Researcher: An isoleucine on a helix, with charged residues nearby, marks this site on an HTH cro/C1-type domain-containing protein from Gammaproteobacteria.

The target is: MPNNQHVKRVAKIIGTQVELAKRLGVKPATVNQWVTGVRRVPPIRAVQMEDITDGVVSRIDLCPNFPWQTLEKAG

The starting nanobody is: QVQLQESGGGLVEAGGSLRLSCLGSGLTSSIRVNGWFRQAPGKEREFVASIARRSGSTNYADSVKGRFTISRDNAKNTVYLQMSSLKPEDTAVYYCAGFSPEDLAVWGQGTQVTVSS

Predicted starting complex, target first:
């Protein structure tokens, strides 16, 4: 899997990876693990990052393996 | 095309206040997040503040929290940075930015802020 560059984009929009970690309530190491691809972005964190960027970076891009379309239809 | 133009920079004494403006023109509706960044000589451009267009949610660098306020006037298509309690270390060129889902950040040309002791 390629590194998740979408997390890097979120970090640049709101500040730094450290600031993103503070905003999300996670450790900076966790954000780095997402950036490097060591850990996948969880669906709830993808939603949070989409919200704080006002849709600039989508949850689908951040967490592509989650069935967003099925969940949206279930409403 | 989206264009951003900063204004309001200048020389101010330490402890003083200054309000920067960022006027947008063109297809500005595509911009979802506006931000202010700054760059001092010999340093990398650093994040100062951002505001989400729809939610109004704001973020600030630790170095400016409590002293700077970002805001947006949608009717005037203008983003503001109210700076107070200014310090010499706030001296920099301040850049307005706009971020959209489609592509690249849009940047203004910058406005110089100089804080003298």
């Amino acid at each position: 899997m390629p590194n998740n560059q979408h997390v890097k984009r979120v970090a640049k929009i709101i500040g730094t990876q450290v600031e993103l970690a503070k905003r999300l309530g996670v450790k900076p190491a966790t954000v780095n693990q997402w950036v490097t691809g060591v850990r996948r972005v969880p669906p709830i964190r993808a939603v949070q990052m989409e919200d704080i960027t006002d849709g600039v970076v989508s949850r689908i891009d951040l967490c592509p393996n989650f069935p967003w379309q099925t969940l949206e239809k279930a409403g | 095309q989206v264009q951003l133009q900063e204004s309001g920079g200048g020389l101010v004494e330490a402890g003083g206040s200054l309000r920067l403006s960022c006027l947008g023109s063109g297809l500005t509706s595509s911009i979802r997040v506006n931000g202010w960044f700054r760059q001092a000589p010999g340093k990398e451009r650093e994040f100062v503040a951002s505001i989400a267009r729809r939610s109004g949610s704001t973020n600030y660098a630790d170095s400016v929290k409590g002293r700077f306020t970002i805001s947006r006037d949608n009717a005037k298509n203008t983003v503001y940075l109210q700076m107070s309690s200014l310090k010499p270390e706030d001296t920099a060129v301040y850049y307005c930015a706009g971020f959209s889902p489609e592509d690249l950040a849009v940047w203004g040309q910058g406005t110089q802020v100089t804080v003298s002791s």

How should I read the comparisons?

Modeller: Every structure and change in binding here is a computed prediction, with no experiment behind it. Each variant mutates the template, the best nanobody so far, and is compared with it. Numbering runs sequentially along each chain, without an antibody scheme.

Researcher: Take N59Q+F99W. Framework residue N59 hydrogen-bonds to target R23, and F99 in CDR3 rests against target I13 and V56. What happens?

Modeller: The pair is predicted to weaken binding, so the template stays. No reliable pose emerges. Both side chains grow and may crowd the interface, but their effects cannot be separated.

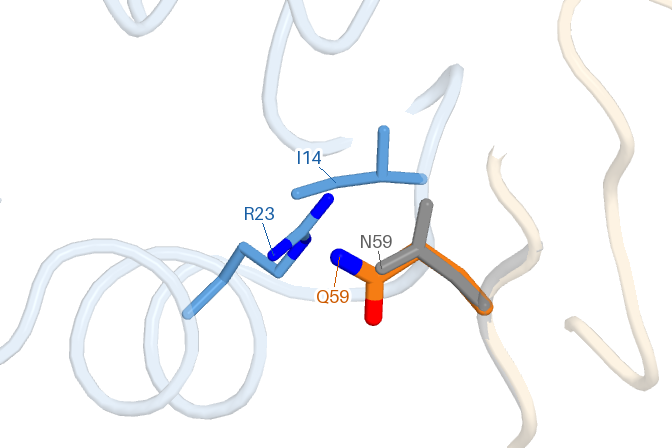
N59Q is overlaid on the template's pose near target I14 and R23, with the old side chain gray, the new one orange and target residues blue. The close-ups each come from a single predicted structure, whose polar contacts are dashed; only those that persist from model to model count as bonds in the text.

Researcher: What about R32D+N59Q? N59 has that bond to target R23, while R32 in CDR1 touches target D54 and V56 and hydrogen-bonds to the D54 backbone.

Modeller: This is computed to be unfavorable, and the binding position is uncertain. An aspartate might be repelled by target D54, though N59Q, shared with the previous variant, could also be responsible.

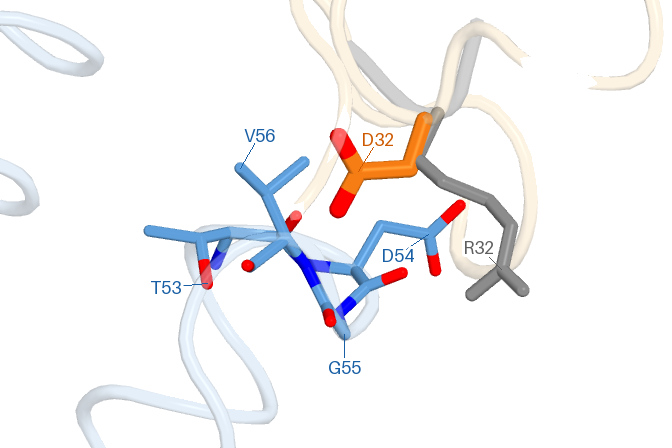
R32D is overlaid on the template's pose near target T53, D54, G55 and V56.

Researcher: And A52F, in CDR2, where the alanine lies against target D54?

Modeller: On this template it is predicted to be harmful. The ring adds considerable bulk, but without a dependable pose the contacts cannot explain the result.

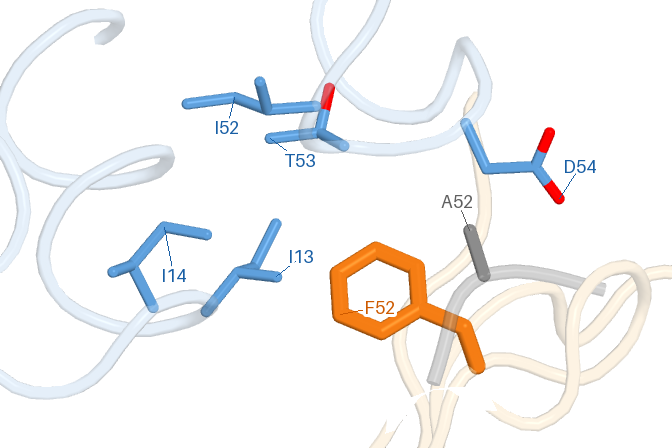
A52F is shown with target I13, I14, I52, T53 and D54.

Researcher: How does V33L+S55R fare? V33 in CDR1 nestles against target I13, T53 and V56, and S55 in CDR2 only grazes target D54.

Modeller: It is predicted to be damaging, leaving the starting template in place. The complex is not placed with confidence. Leucine may overfill the valine's space, though the arginine could contribute.

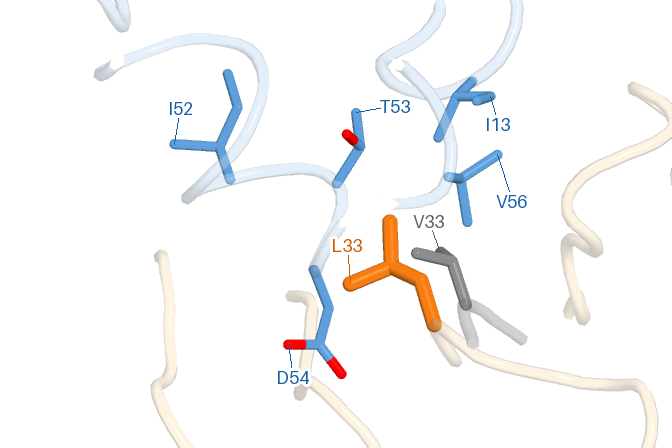
V33L is shown with target I13, I52, T53, D54 and V56.

Researcher: Consider R53I+A105T. R53 in CDR2 hydrogen-bonds through its backbone to target D54, and A105 in CDR3 has no consistent contact.

Modeller: Together they are predicted to strengthen binding greatly, and this variant becomes the template. Binder I53 keeps the backbone bond, which needs no particular side chain, and T105 hydrogen-bonds to target R9. Elsewhere, binder F37 meets target K12, S50 bonds to the backbone of target I13, and the S55 backbone bonds to target D54. Such scattered gains suggest that the whole nanobody seats better, but neither mutation can take sole credit.

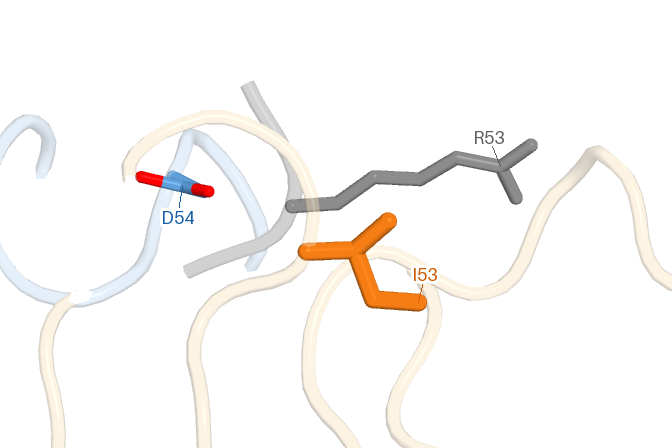
R53I is shown with target D54.

Researcher: N59 now touches target I14 as well as bonding to R23. What does N59M do?

Modeller: Methionine is computed to be unfavorable and is not kept. It leans on target R23 without a hydrogen bond, while binder S55 and S57 lose their bonds to target D54 and R23, respectively. The short amide of asparagine probably helps organize this polar edge.

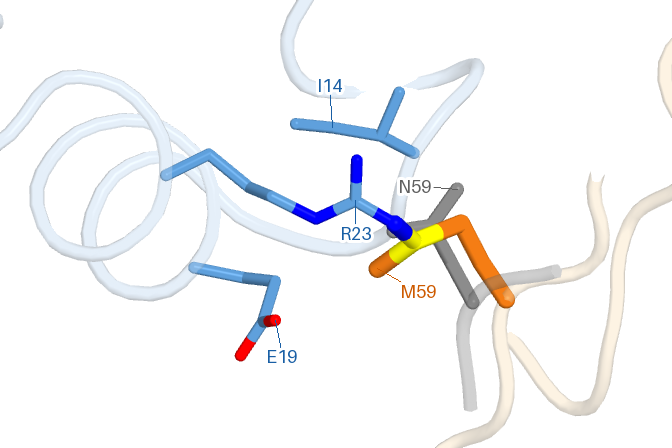
N59M is shown with target I14, E19 and R23.

Researcher: What of S57Y in CDR2, where the serine hydrogen-bonds to target R23?

Modeller: It is predicted to be tolerated, without enough change to replace the template. Tyrosine keeps the bond and lies against target R23 and I52, and binder R32 gains contact with target D54. The extra contacts bring no evident benefit.

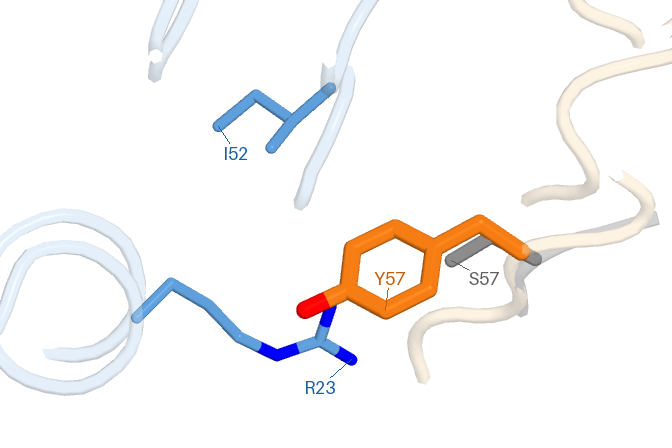
S57Y is shown with target R23 and I52.

Researcher: D103 in CDR3 forms a salt bridge with target R9. How does D103E compare?

Modeller: The swap is computed to be neutral, so aspartate stays. The longer glutamate hydrogen-bonds to target H6 instead, perhaps trading one polar contact for another of similar worth.

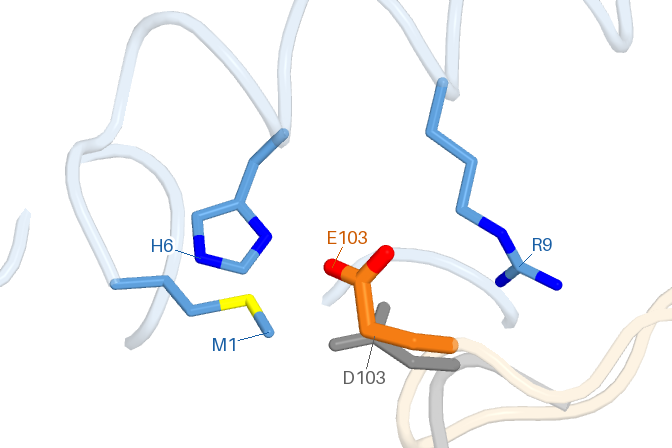
D103E is shown with target M1, H6 and R9.

Researcher: And R54Y in CDR2? The backbone of binder R54 bonds to target D54.

Modeller: Predicted binding is about the same, and the template is unchanged. Tyrosine preserves the backbone bond, which may explain the tolerance, and binder R32 again picks up contact with target D54.

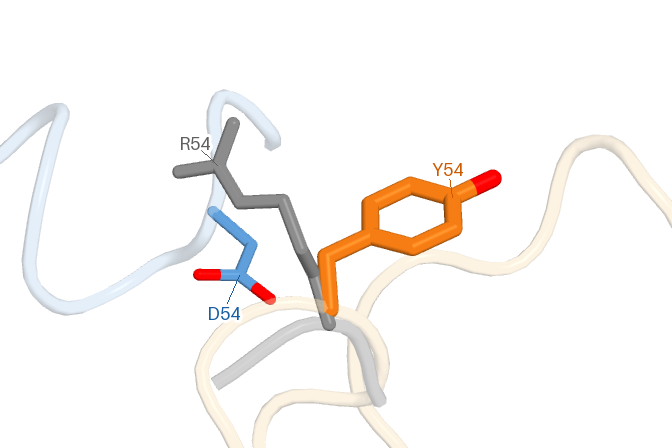
R54Y is shown with target D54.

Researcher: L104 in CDR3 makes a backbone hydrogen bond to target R9. What follows from L104P?

Modeller: Here it is predicted to be harmless but no improvement, and leucine is retained. Proline only brushes target R9, and binder T105 loses its bond to that arginine. These bonds may be worth little, or a stiffer loop may offset their loss.

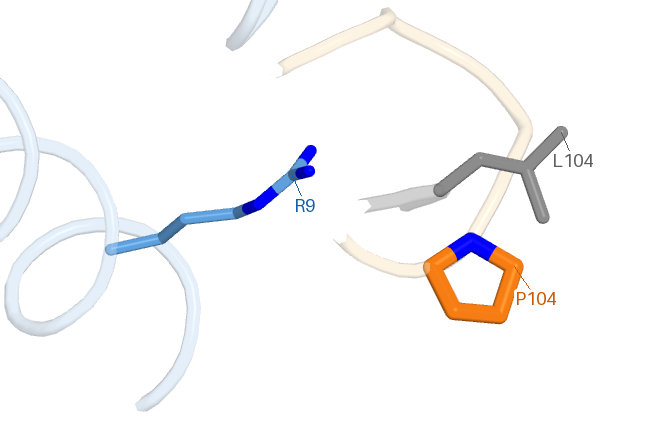
L104P is shown with target R9.

Researcher: Take V33Y+S50L. V33 touches target I13, T53 and V56, and S50 in CDR2 hydrogen-bonds to the backbone of target I13.

Modeller: That combination is predicted to weaken binding severely and is dropped. No trustworthy pose results. Leucine lacks serine's hydroxyl and tyrosine is much larger than valine, so either could disrupt the fit around target I13.

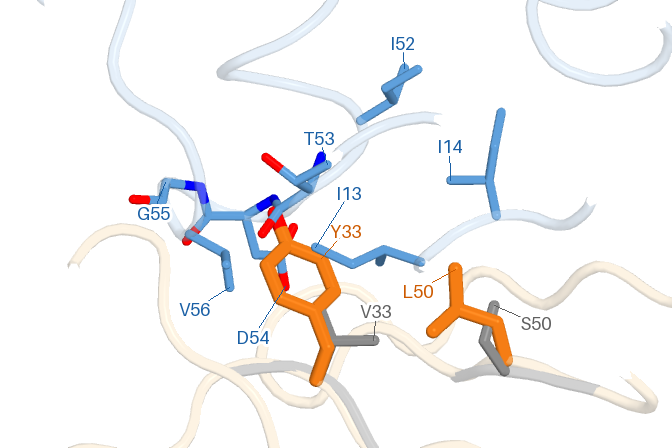
V33Y+S50L is overlaid on the template's pose near target I13, I14, I52, T53, D54, G55 and V56.

Researcher: What does A52F do on the template carrying R53I+A105T? The alanine still sits against target D54.

Modeller: Now it is predicted to be helpful, and it joins the template. The ring spans target I13, I14, T53 and D54, while binder V33 lets go of target T53 and V56, and binder I53 loses its backbone bond. Covering the two hydrophobic isoleucines plausibly outweighs those losses. Since the same mutation is computed to be unfavorable in the starting design, R53I+A105T may allow a seating that accommodates the ring.

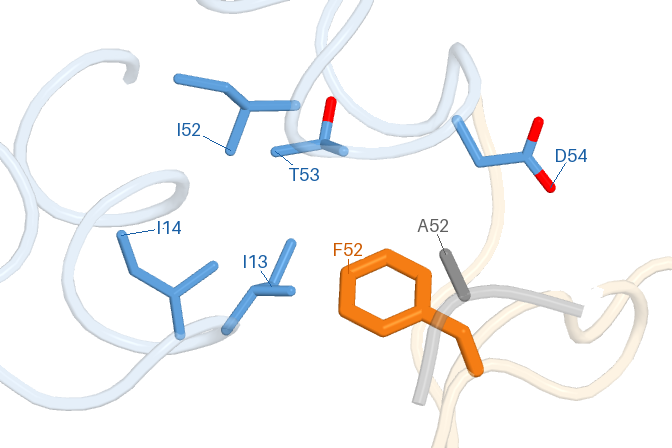
A52F is shown with target I13, I14, I52, T53 and D54.

Researcher: Binder R54 now forms a salt bridge with target D54. What about R54D?

Modeller: Reversing the charge is predicted to be harmful, so arginine stays. The new aspartate finds no lasting contact, and binder F52 loses touch with target I14. Repulsion between the two aspartates is a likely cause, consistent with uncharged tyrosine being tolerated on the earlier template.

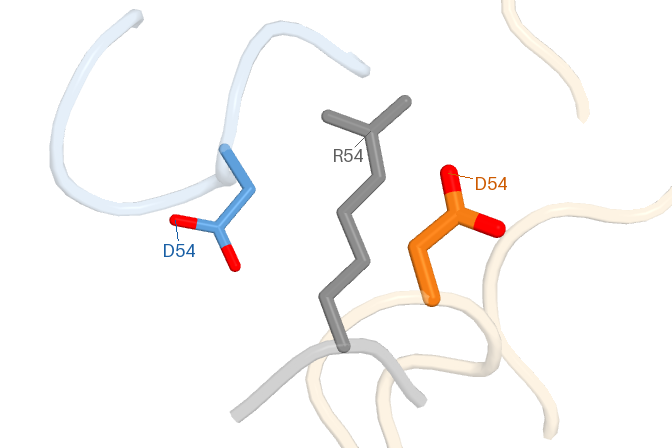
R54D is shown with target D54.

Researcher: How about N59W+F99I? N59 contacts target I14 and bonds to R23, while F99 lies against target K12 and I13.

Modeller: The variant is computed to be strongly unfavorable and is set aside. Its pose is unresolved. Tryptophan may be too bulky for the asparagine's place, and isoleucine may cover less of the helix than phenylalanine, but the blame cannot be divided.

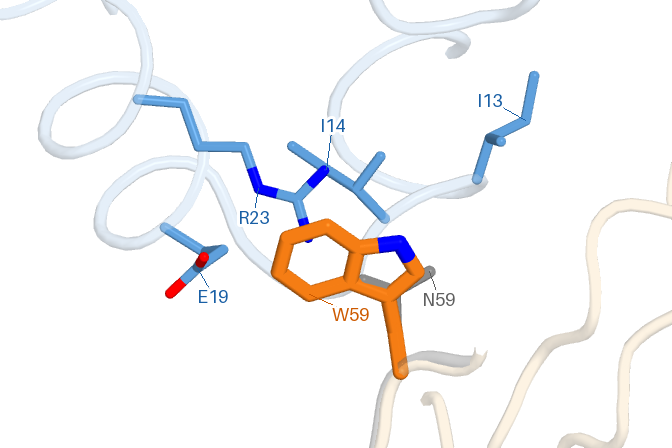
N59W is overlaid on the template's pose near target I13, I14, E19 and R23.

Researcher: And S50F alone, at the serine that bonds to the backbone of target I13?

Modeller: It is predicted to be highly damaging, and serine remains. There is no credible pose to inspect. A ring probably both removes the hydrogen bond and crowds a close approach to the target backbone, which also fits the variant containing S50L.

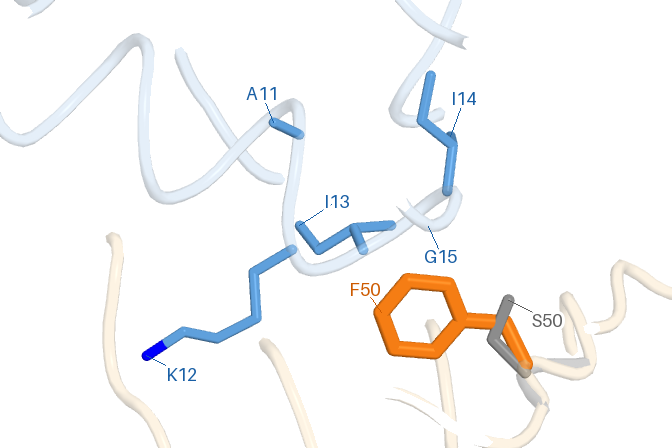
S50F is shown with target A11, K12, I13, I14 and G15.

Researcher: What does L104P do with binder F52 in place? The leucine's backbone still bonds to target R9.

Modeller: On this template it is predicted to be advantageous and is carried forward. Proline again just skims target R9, and binder T105 loses its bond there. This time, however, binder P101 meets target V56 and the D103 backbone bonds to target R9. Proline restricts the backbone, so it may help by shaping CDR3 and positioning its neighbors.

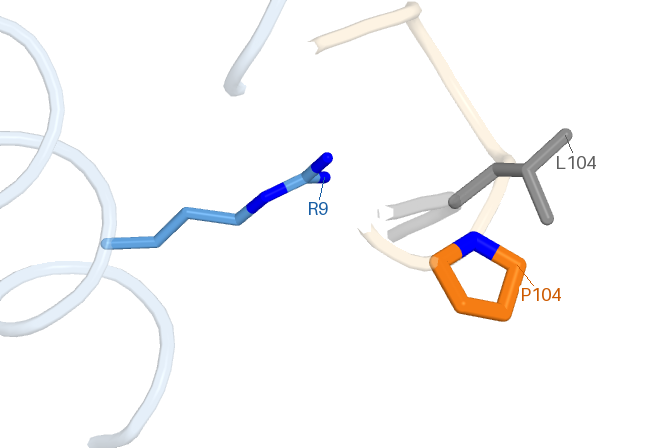
L104P is shown with target R9.

Researcher: Which design is best overall?

Modeller: The one carrying A52F+R53I+L104P+A105T. It is predicted to bind far better than the start, with a confidently modelled interface.

Its sequence is: QVQLQESGGGLVEAGGSLRLSCLGSGLTSSIRVNGWFRQAPGKEREFVASIFIRSGSTNYADSVKGRFTISRDNAKNTVYLQMSSLKPEDTAVYYCAGFSPEDPTVWGQGTQVTVSS

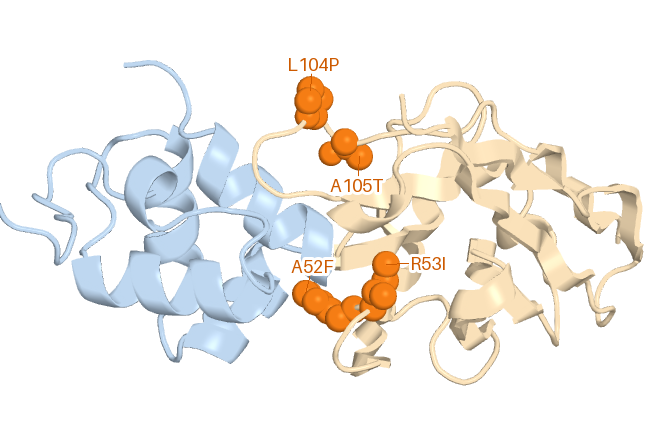
The whole final complex is shown with the target pale blue, the binder pale orange and the side chains that differ from the start as orange spheres.

Researcher: So what does this target want from a binder?

Modeller: The predictions favor hydrophobic cover around target I13, supplied by binder V33, F52 and F99. Framework F37 and F47 extend that cover to target K12, I14 and G15, and binder P101 reaches target V56. They also favor small polar residues at binder positions 50 and 59: serine for the backbone of target I13, and asparagine for target R23. Binder arginines 32 and 54 meet target D54, through its backbone and its charge respectively, while the CDR3 backbone at S100 and D103 holds target R9.

They argue against bulk at binder position 50, methionine at 59 and an acid at 54. Other replacements at 59, larger residues at 33, and changes at 32 or 99 are suspect too, though seen only in pairs. Added contacts alone, as with S57Y, need not improve predicted binding. Context also matters: phenylalanine at 52 is favored only after R53I+A105T, and proline at 104 only once that phenylalanine is present.